A tyrosine flanked by an aspartate and a glutamate marks this site on Ubiquitin-like protein 5. The binder is an antibody Fv, with heavy-chain residues labelled HC and light-chain residues LC, numbered sequentially along each chain. Every structure and change in binding described here comes from computation, with no experimental measurement behind it.

Target sequence: MIEVVCNDRLGKKVRVKCNQEDTIGDLKKLIAAQTGTRWEKIVLKKWYTIFKNHVSLGDYEIHDGMNLELYYL

Starting design: VH: QVQLVQSGAEVKKPGASVKVSCKASGYTPQSTINHWVRQAPGQGLEWMGRIIIYFGNTKYAPRLQDRVTMTRDTSTSTVYMELSSLRSEDTAVYYCARFDPELPLLYWGQGTTVTVSS VL: DVVMTQSPLSLPVTLGQPASISCKSSQSLVQSKGNFYLHWFQQRPGQSPRRLIYKVSNRDSGVPDRFSGSGSGTDFTLKISRVEAEDVGVYYCMQRLQGLGTFGQGTRLEIK

Folding the sequences together gives this model.
């Protein structure tokens, strides 16, 4: 169990409890459930990296407390 | 088609530092993770740590964290591992390995021999 | 610290016969969803290491299907269904619990 902090462009933080076994797609679905958005509209980035849906958080080395950038299509 | 080329062998005295480079010959995706693994003569493998190349975030083996530093140059797709306060026990072959989590695929360098002797 | 213990340390095998290598961890490697970050590596004489199996049972690209991995909790196994001459080398298990890595001490596979 880890917590990821997703920051949108308006400074709003979405804190999500998840597992490093979850995929980026799974994380987007958790964010969508908390925010009332569609998971398909979510883009997760850090710096210039756009995270791919099929890859696990653990495989990207995403750790507890890590900040991700949250964008909507 | 990505090949990892490491810097040449080094001979060092105890107390010195060594800096080993690892350069990709082709495109390096932004999410690529570079690991360092060493192997003393006749011994097994020891994981030293990793760096997320584009972000610069590092994680080191606790046994080495006081002495190891990993850095990168994203413009040349090169990663560096520096080990300070060298001891004879640091004599080993040092390997870089790069993990592309999106494929996935793990590539290995040819290894760099570091000899620490008085 | 997580200690990874392999057995046997030396494994002479007749060509064409099966081989089995055990890897045991000092603590459970279970993740919160019941998965395990346990990997297997091969190092042929004079070569860099090569990953064979990731996350217990997934073969890496180009790894022959005679290699298989299994296990859970603290106990993991690498099996080679029919040993070939090219399989000579040292085999390592590795755990990545909490993003740290620890190798087992290695198992030397030889043809007898």
């Amino acid at each position: 169990m880890i917590e990821v902090v997703c920051n949108d462009r308006l400074g709003k933080k979405v804190r999500v409890k998840c597992n490093q076994e979850d995929t980026i797609g799974d994380l987007k679905k958790l964010i969508a459930a908390q925010t009332g958005t569609r998971w398909e509209k979510i883009v997760l980035k850090k710096w210039y990296t756009i995270f791919k849906n099929h890859v696990s958080l653990g495989d990207y080395e995403i750790h507890d407390g890590m900040n991700l950038e949250l964008y909507y299509l | 088609q990505v090949q990892l080329v490491q810097s040449g062998a080094e001979v060092k005295k105890p107390g010195a530092s060594v800096k080993v480079s690892c350069k990709a010959s082709g495109y390096t995706p932004q999410s690529t993770i570079n690991h360092w693994v060493r192997q003393a003569p006749g011994q097994g493998l020891e994981w030293m740590g990793r760096i997320i190349i584009y972000f610069g975030n590092t994680k080191y083996a606790p046994r080495l964290q006081d002495r190891v530093t990993m850095t990168r140059d994203t413009s040349t797709s090169t990663v560096y591992m520096e080990l300070s306060s060298l001891r004879s026990e640091d004599t080993a072959v040092y390997y870089c390995a790069r993990f592309d989590p999106e494929l996935p695929l793990l590539y290995w360098g040819q290894g760099t021999t570091v000899t620490v002797s008085s | 610290d997580v200690v990874m213990t392999q057995s046997p340390l030396s494994l002479p095998v007749t060509l064409g016969q099966p081989a089995s290598i055990s890897c045991k961890s000092s603590q459970s490697l279970v993740q919160s969803k019941g998965n395990f970050y346990l990997h297997w590596f091969q190092q042929r004489p004079g070569q860099s290491p090569r990953r064979l199996i990731y996350k217990v049972s997934n073969r890496d690209s180009g790894v022959p299907d005679r290699f298989s991995g299994s296990g859970s909790g603290t106990d993991f196994t690498l099996k080679i269904s029919r040993v070939e001459a090219e399989d000579v080398g040292v085999y390592y298990c590795m755990q990545r619990l909490q993003g740290l890595g620890t190798f087992g001490q290695g198992t030397r596979l030889e043809i007898k």

At the start, the HC loops cover the target's Asp59, Tyr60 and Glu61 and reach a neighbouring patch around Lys46 and Phe51. The first LC loop meets target Asn19, Glu21 and Asp22. Each step is compared with the reference, meaning the best design so far.

## Step 1: HC Pro104

HC Pro104, in CDR-H3, has no stable contact with the target. What does p.Pro104Gln do?

Prediction: Predicted binding is greatly improved, and this variant becomes the reference. Gln104 hydrogen-bonds to target Asp59, while LC Tyr37 gains a hydrogen bond to target Ser56 and LC Asn35 loses its bonds to target Glu21. The likely benefit is an amide that can donate a hydrogen bond to the carboxylate, which proline cannot do.

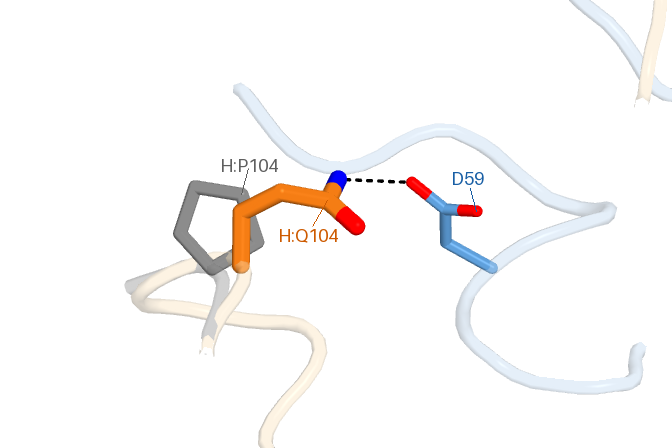
HC p.Pro104Gln beside target Asp59, with the old side chain gray, the new one orange and the target blue. Each close-up shows one of several predicted models, with close polar atoms joined by dashes; a bond that most other predictions lack is treated as absent in the text.

## Step 2: HC Phe55

HC Phe55, in CDR-H2, rests against target Lys46, Trp47 and Thr49. How does the smaller side chain of p.Phe55Ile fare?

Prediction: It outperforms the reference in silico and is carried forward. Ile55 keeps Lys46 and Trp47 but lets go of Thr49. An aromatic ring seems unnecessary here, although the contacts do not explain the gain.

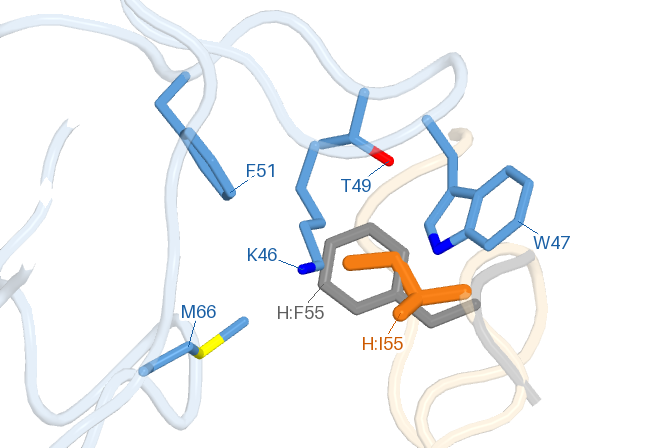
HC p.Phe55Ile with target Lys46, Trp47, Thr49, Phe51 and Met66.

## Step 3: HC Glu102

HC Glu102, in CDR-H3, lies against target Lys52, Val55 and Tyr60, hydrogen-bonds to Tyr60 and makes a backbone hydrogen bond with His54. What follows from p.Glu102Tyr?

Prediction: The replacement is predicted to weaken binding sharply, so glutamate stays. Tyr102 touches Lys52 and His54 and keeps the backbone bond, but loses Val55 and Tyr60. HC Gln30 also loses its bond to target Thr49. A carboxylate probably suits this spot because it can accept a hydrogen bond from Tyr60 while sitting near a lysine.

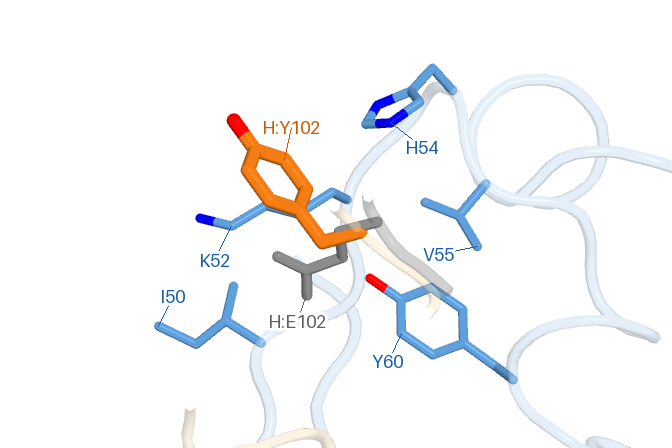
HC p.Glu102Tyr with target Ile50, Lys52, His54, Val55 and Tyr60.

## Step 4: HC Gln30 and Ile55

HC Gln30, in CDR-H1, touches target Tyr48 and has a backbone hydrogen bond with Thr49, while HC Ile55 meets target Lys46 and Trp47. What happens with p.Gln30Asp and p.Ile55Asp together?

Prediction: The pair is predicted to be helpful, and both replacements enter the reference. Asp30 only grazes target Thr49, and Asp55 only brushes Trp47 and Met66. However, HC Tyr54 now settles against target Lys46, Thr49 and Phe51, while LC Tyr37 loses target Ser56 and Gly58. The new packing may explain the gain, as may negative charge near Lys46, but neither replacement can be credited alone.

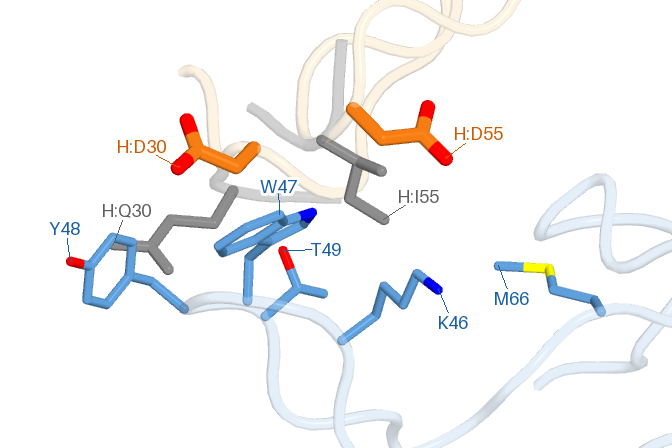
HC p.Gln30Asp and p.Ile55Asp with target Lys46, Trp47, Tyr48, Thr49 and Met66.

## Step 5: HC Ile33 and Pro101

HC Ile33, in CDR-H1, contacts target Tyr60 and Glu61, and HC Pro101, in CDR-H3, contacts target Asp59 and Tyr60. Both stay nonpolar with p.Ile33Leu and p.Pro101Val. How does the design respond?

Prediction: It underperforms badly in silico and is set aside. Leu33 loses Tyr60, although Val101 adds target Val55. HC Ile52 also parts from Glu61, and HC Phe99 from Asp59. Exact shape appears to matter in this cluster, though the two effects cannot be separated.

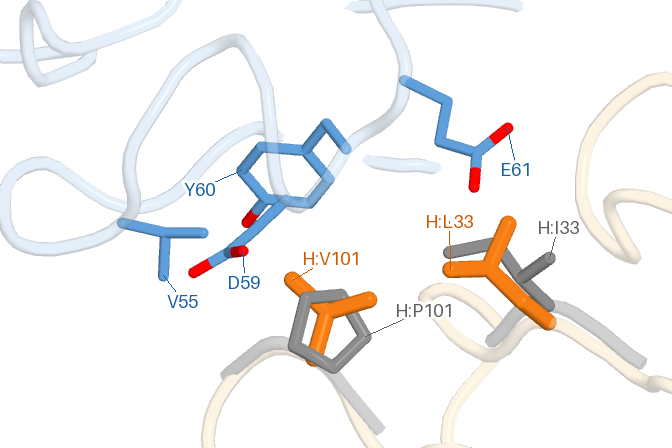
HC p.Ile33Leu and p.Pro101Val with target Val55, Asp59, Tyr60 and Glu61.

## Step 6: HC Tyr54 and Asp55

In CDR-H2, HC Tyr54 covers target Lys46, Thr49, Phe51 and Met66, and HC Asp55 skims target Trp47 and Met66. What is the effect of p.Tyr54Gly with p.Asp55Asn?

Prediction: Predicted binding is reduced, and the reference stands. Gly54 makes no lasting contact, while Asn55 leans on Trp47. LC Tyr37 gains target Gln20 and Gly58, but LC Ser32 and Asn35 lose hydrogen bonds to target Glu21. Having no side chain at HC position 54 is a plausible cause, though the lost charge at 55 may contribute.

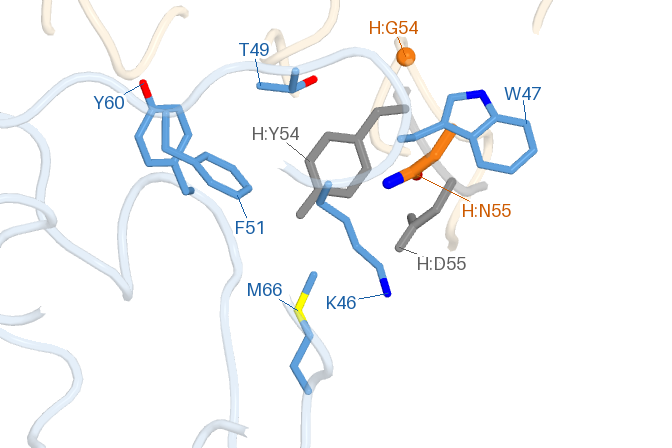
HC p.Tyr54Gly and p.Asp55Asn with target Lys46, Trp47, Thr49, Phe51 and Met66.

## Step 7: HC Tyr54 and LC Gln98

HC Tyr54 lies on the target patch around Lys46, whereas LC Gln98, in CDR-L3, has no regular target partner. What do HC p.Tyr54Val and LC p.Gln98Asn bring?

Prediction: Predicted binding is essentially unchanged, and neither is kept. Val54 touches target Lys46 and Trp47, and Asn98 remains unengaged. HC Asp55 gains a hydrogen bond to target His63, while LC Ser32 trades its bond to target Asn19 for packing. These new contacts may offset the missing ring.

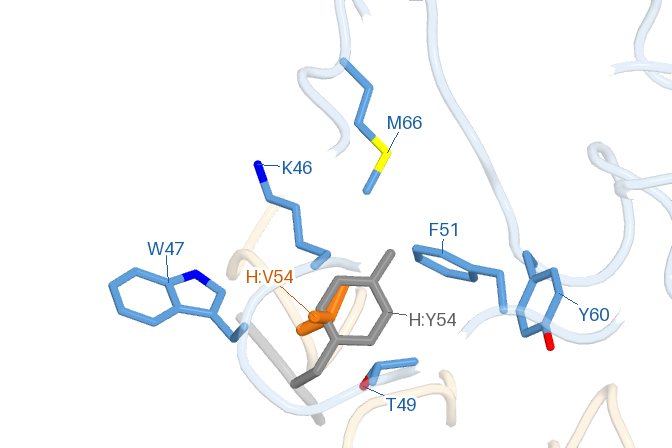
HC p.Tyr54Val with target Lys46, Trp47, Thr49, Phe51 and Met66.

## Step 8: HC Tyr54

The replacement HC p.Tyr54Met puts a flexible chain where the ring meets target Lys46, Thr49, Phe51 and Met66. How does it compare?

Prediction: It is predicted to be harmless but no real gain, so tyrosine remains. Met54 keeps all those partners except Met66. This suggests that the patch accepts nonpolar packing without requiring a ring or a hydroxyl.

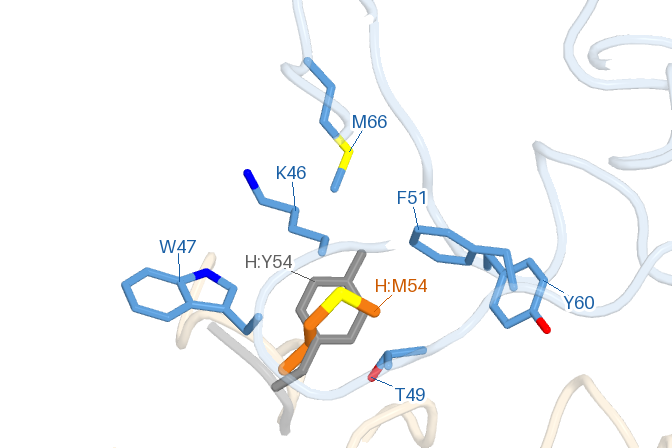
HC p.Tyr54Met with target Lys46, Trp47, Thr49, Phe51 and Met66.

## Step 9: HC Pro101 and Glu102

HC Pro101 sits on target Asp59 and Tyr60, and HC Glu102 engages target Lys52, His54, Val55 and Tyr60. What comes of p.Pro101Lys with p.Glu102Trp?

Prediction: The pair is predicted to be very harmful and is dropped. The variant cannot be placed reliably on the target, so its contacts are unknown. Added bulk, a looser loop and the missing carboxylate are all possible causes.

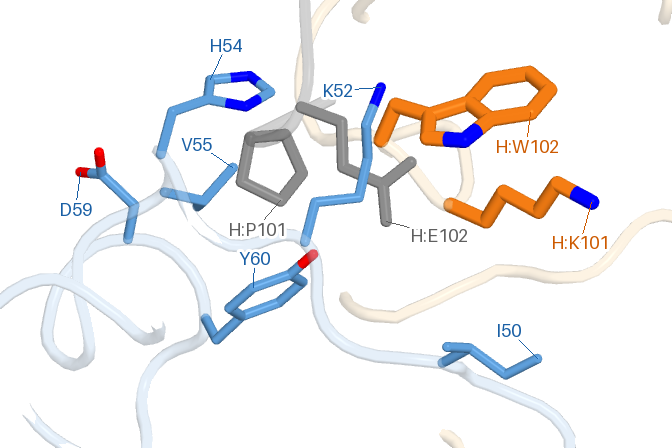
HC p.Pro101Lys and p.Glu102Trp with target Lys52, His54, Val55, Asp59 and Tyr60.

## Step 10: HC Arg50 and Pro101

HC Arg50, in CDR-H2, forms a salt bridge with target Glu61, and HC Pro101 touches target Asp59 and Tyr60. Where do p.Arg50Asn and p.Pro101Leu leave the design?

Prediction: Predicted binding is greatly reduced, and the reference holds. The modelled arrangement is too uncertain to assign contacts. Neutral asparagine cannot form a salt bridge and leucine may disturb CDR-H3, so either could be responsible.

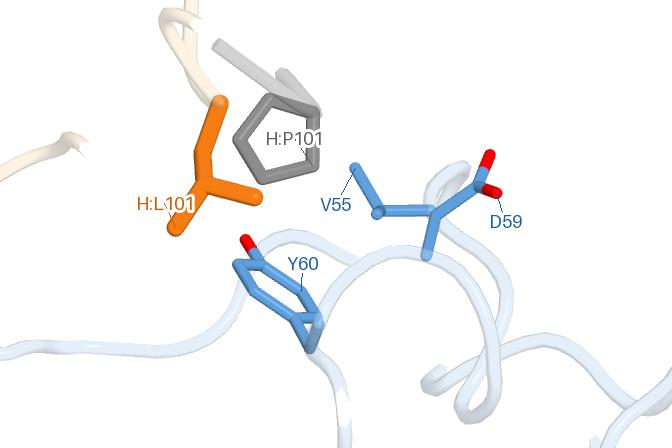
HC p.Pro101Leu, overlaid on the earlier design's pose, with target Val55, Asp59 and Tyr60.

## Step 11: HC Phe99

HC Phe99, in CDR-H3, presses against target Asp59. What happens when p.Phe99Asn offers that acid a small polar neighbour?

Prediction: The variant underperforms by a wide margin in silico and is not kept. Asn99 hardly reaches Asp59, and a new salt bridge between LC Lys33 and target Asp26 does not compensate. The ring probably fills space and supports the loop in a way that a short amide cannot.

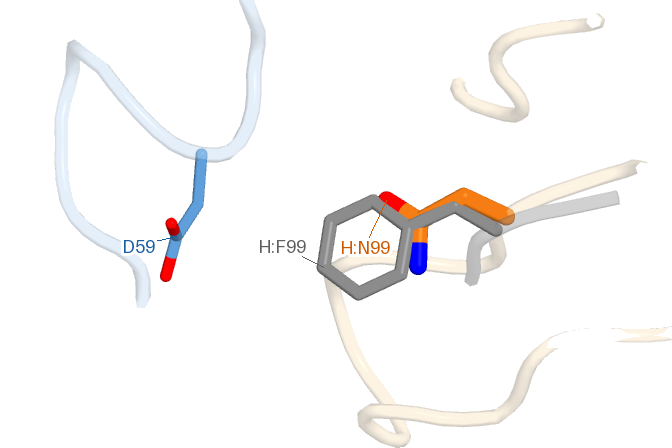
HC p.Phe99Asn beside target Asp59.

## Step 12: LC Arg96

LC Arg96, in CDR-L3, makes a salt bridge with target Glu61. What does removing its charge with p.Arg96Asn do?

Prediction: Predicted binding stays about level, and the reference keeps arginine. Asn96 has no persistent target contact. LC Phe36 gains packing with target Glu21, while LC Ser32, Lys33 and Asn35 lose backbone hydrogen bonds to it. The bridge may be dispensable because HC Arg50 also pairs with Glu61.

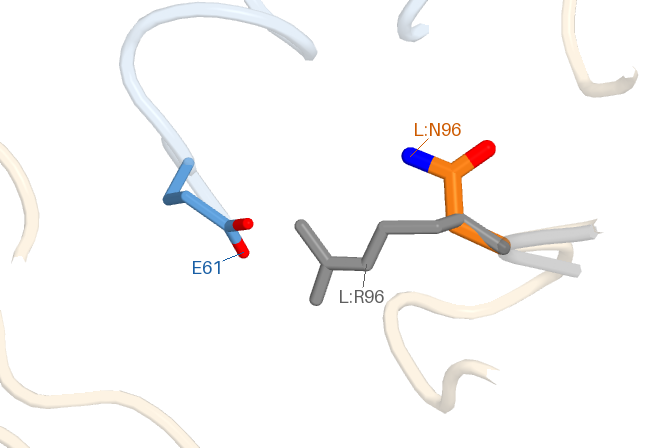
LC p.Arg96Asn beside target Glu61.

## Step 13: HC Pro101 and Glu102

HC Pro101 meets target Asp59 and Tyr60, and HC Glu102 spans target Lys52, His54, Val55 and Tyr60. How do the compact side chains of p.Pro101Val and p.Glu102Val perform?

Prediction: Together they are predicted to weaken binding severely and are discarded. Val101 keeps proline's partners, but Val102 holds only Lys52 and the backbone bond with His54. HC Ser31, Ile52 and Phe99 lose target Tyr60, Glu61 and Asp59, respectively. The lost hydrogen bond to Tyr60 echoes step 3, although Val101 may share the blame.

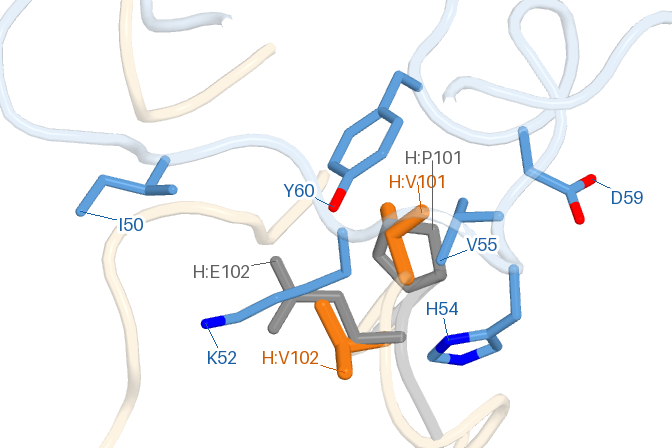
HC p.Pro101Val and p.Glu102Val with target Lys52, His54, Val55, Asp59 and Tyr60.

## Step 14: HC Ile52

HC Ile52, in CDR-H2, rests on target Glu61. What does the larger ring of p.Ile52Tyr change?

Prediction: Predicted binding is much reduced, so isoleucine stays. Tyr52 leaves Glu61 and makes only glancing contact with target Phe51, Tyr60 and Met66. HC Tyr54 gains target Trp47 but loses Thr49, Phe51 and Met66. The ring seems too large for this space and likely displaces its neighbour.

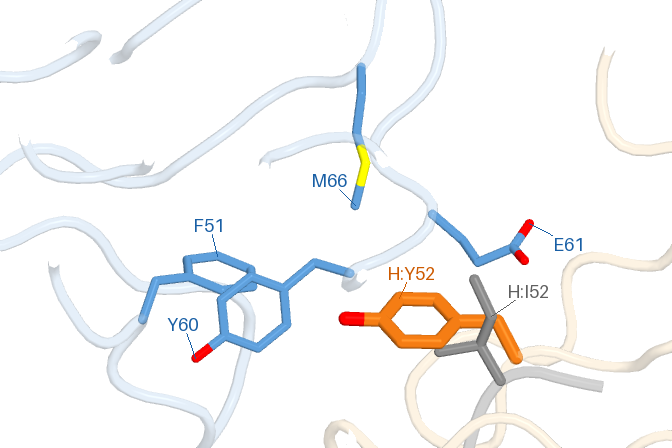
HC p.Ile52Tyr with target Phe51, Tyr60, Glu61 and Met66.

## Step 15: HC Ile33

HC Ile33 lies against target Tyr60 and Glu61. What results when p.Ile33Tyr adds both size and a hydroxyl?

Prediction: The replacement is predicted to be strongly harmful and is left behind. Tyr33 keeps Glu61 and hydrogen-bonds to the backbone of target Asp59, but loses Tyr60, as leucine does in step 5. A close fit against Tyr60 appears to be worth more than the added bond.

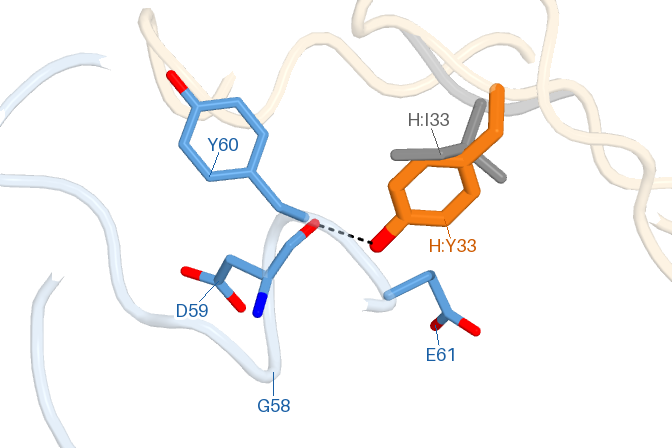
HC p.Ile33Tyr with target Gly58, Asp59, Tyr60 and Glu61.

## Step 16: LC Asn35

LC Asn35, in CDR-L1, touches target Glu21 and makes both side-chain and backbone hydrogen bonds with it. What is the effect of p.Asn35Asp?

Prediction: Predicted binding is about unchanged, and asparagine is retained. Asp35 still touches Glu21 but loses the hydrogen bonds. The contacts do not explain why bringing two acids together costs so little.

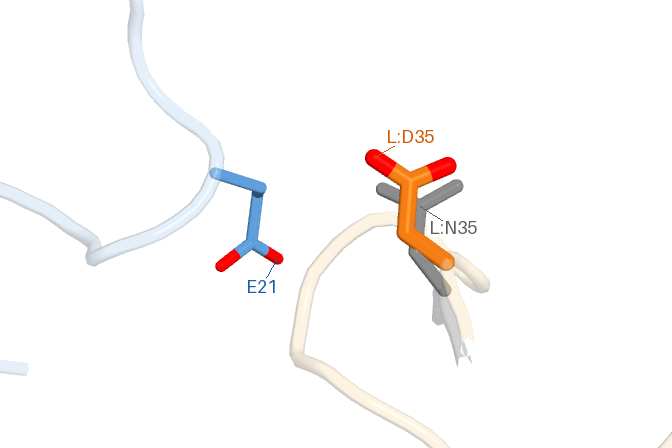
LC p.Asn35Asp beside target Glu21.

## What the predictions favor

The best design overall is the reference from step 4, which far outperforms the start in silico. It carries HC p.Gln30Asp, p.Phe55Asp (by way of isoleucine) and p.Pro104Gln, and its interface is modelled with confidence.

Final design: VH: QVQLVQSGAEVKKPGASVKVSCKASGYTPDSTINHWVRQAPGQGLEWMGRIIIYDGNTKYAPRLQDRVTMTRDTSTSTVYMELSSLRSEDTAVYYCARFDPELQLLYWGQGTTVTVSS VL: DVVMTQSPLSLPVTLGQPASISCKSSQSLVQSKGNFYLHWFQQRPGQSPRRLIYKVSNRDSGVPDRFSGSGSGTDFTLKISRVEAEDVGVYYCMQRLQGLGTFGQGTRLEIK

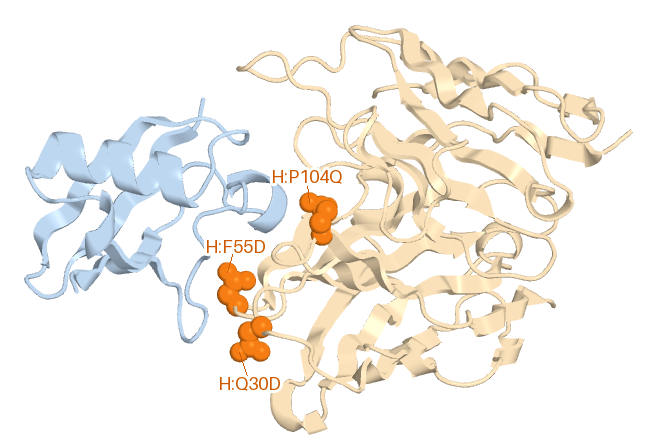
The whole final complex, with the target pale blue, the binder pale orange and side chains that differ from the start as orange spheres.

The predictions favor a close fit around target Asp59, Tyr60 and Glu61. That means a hydrogen-bond donor such as glutamine at HC 104 for Asp59, glutamate at HC 102 for Tyr60, the bulk of phenylalanine at HC 99, and compact isoleucines at HC 33 and 52. HC Pro101 and Arg50 are also best retained, although they are only ever replaced alongside another residue.

The surrounding positions allow more freedom. Near target Lys46, HC 54 accepts tyrosine, methionine or, in a paired replacement, valine, and aspartates at HC 30 and 55 are favored together. The LC Arg96 salt bridge and the LC Asn35 hydrogen bonds can each go at little predicted cost.

The choices to avoid are tyrosine at HC 33 or 52, a small polar residue at HC 99, loss of the carboxylate at HC 102 and, less certainly, glycine at HC 54.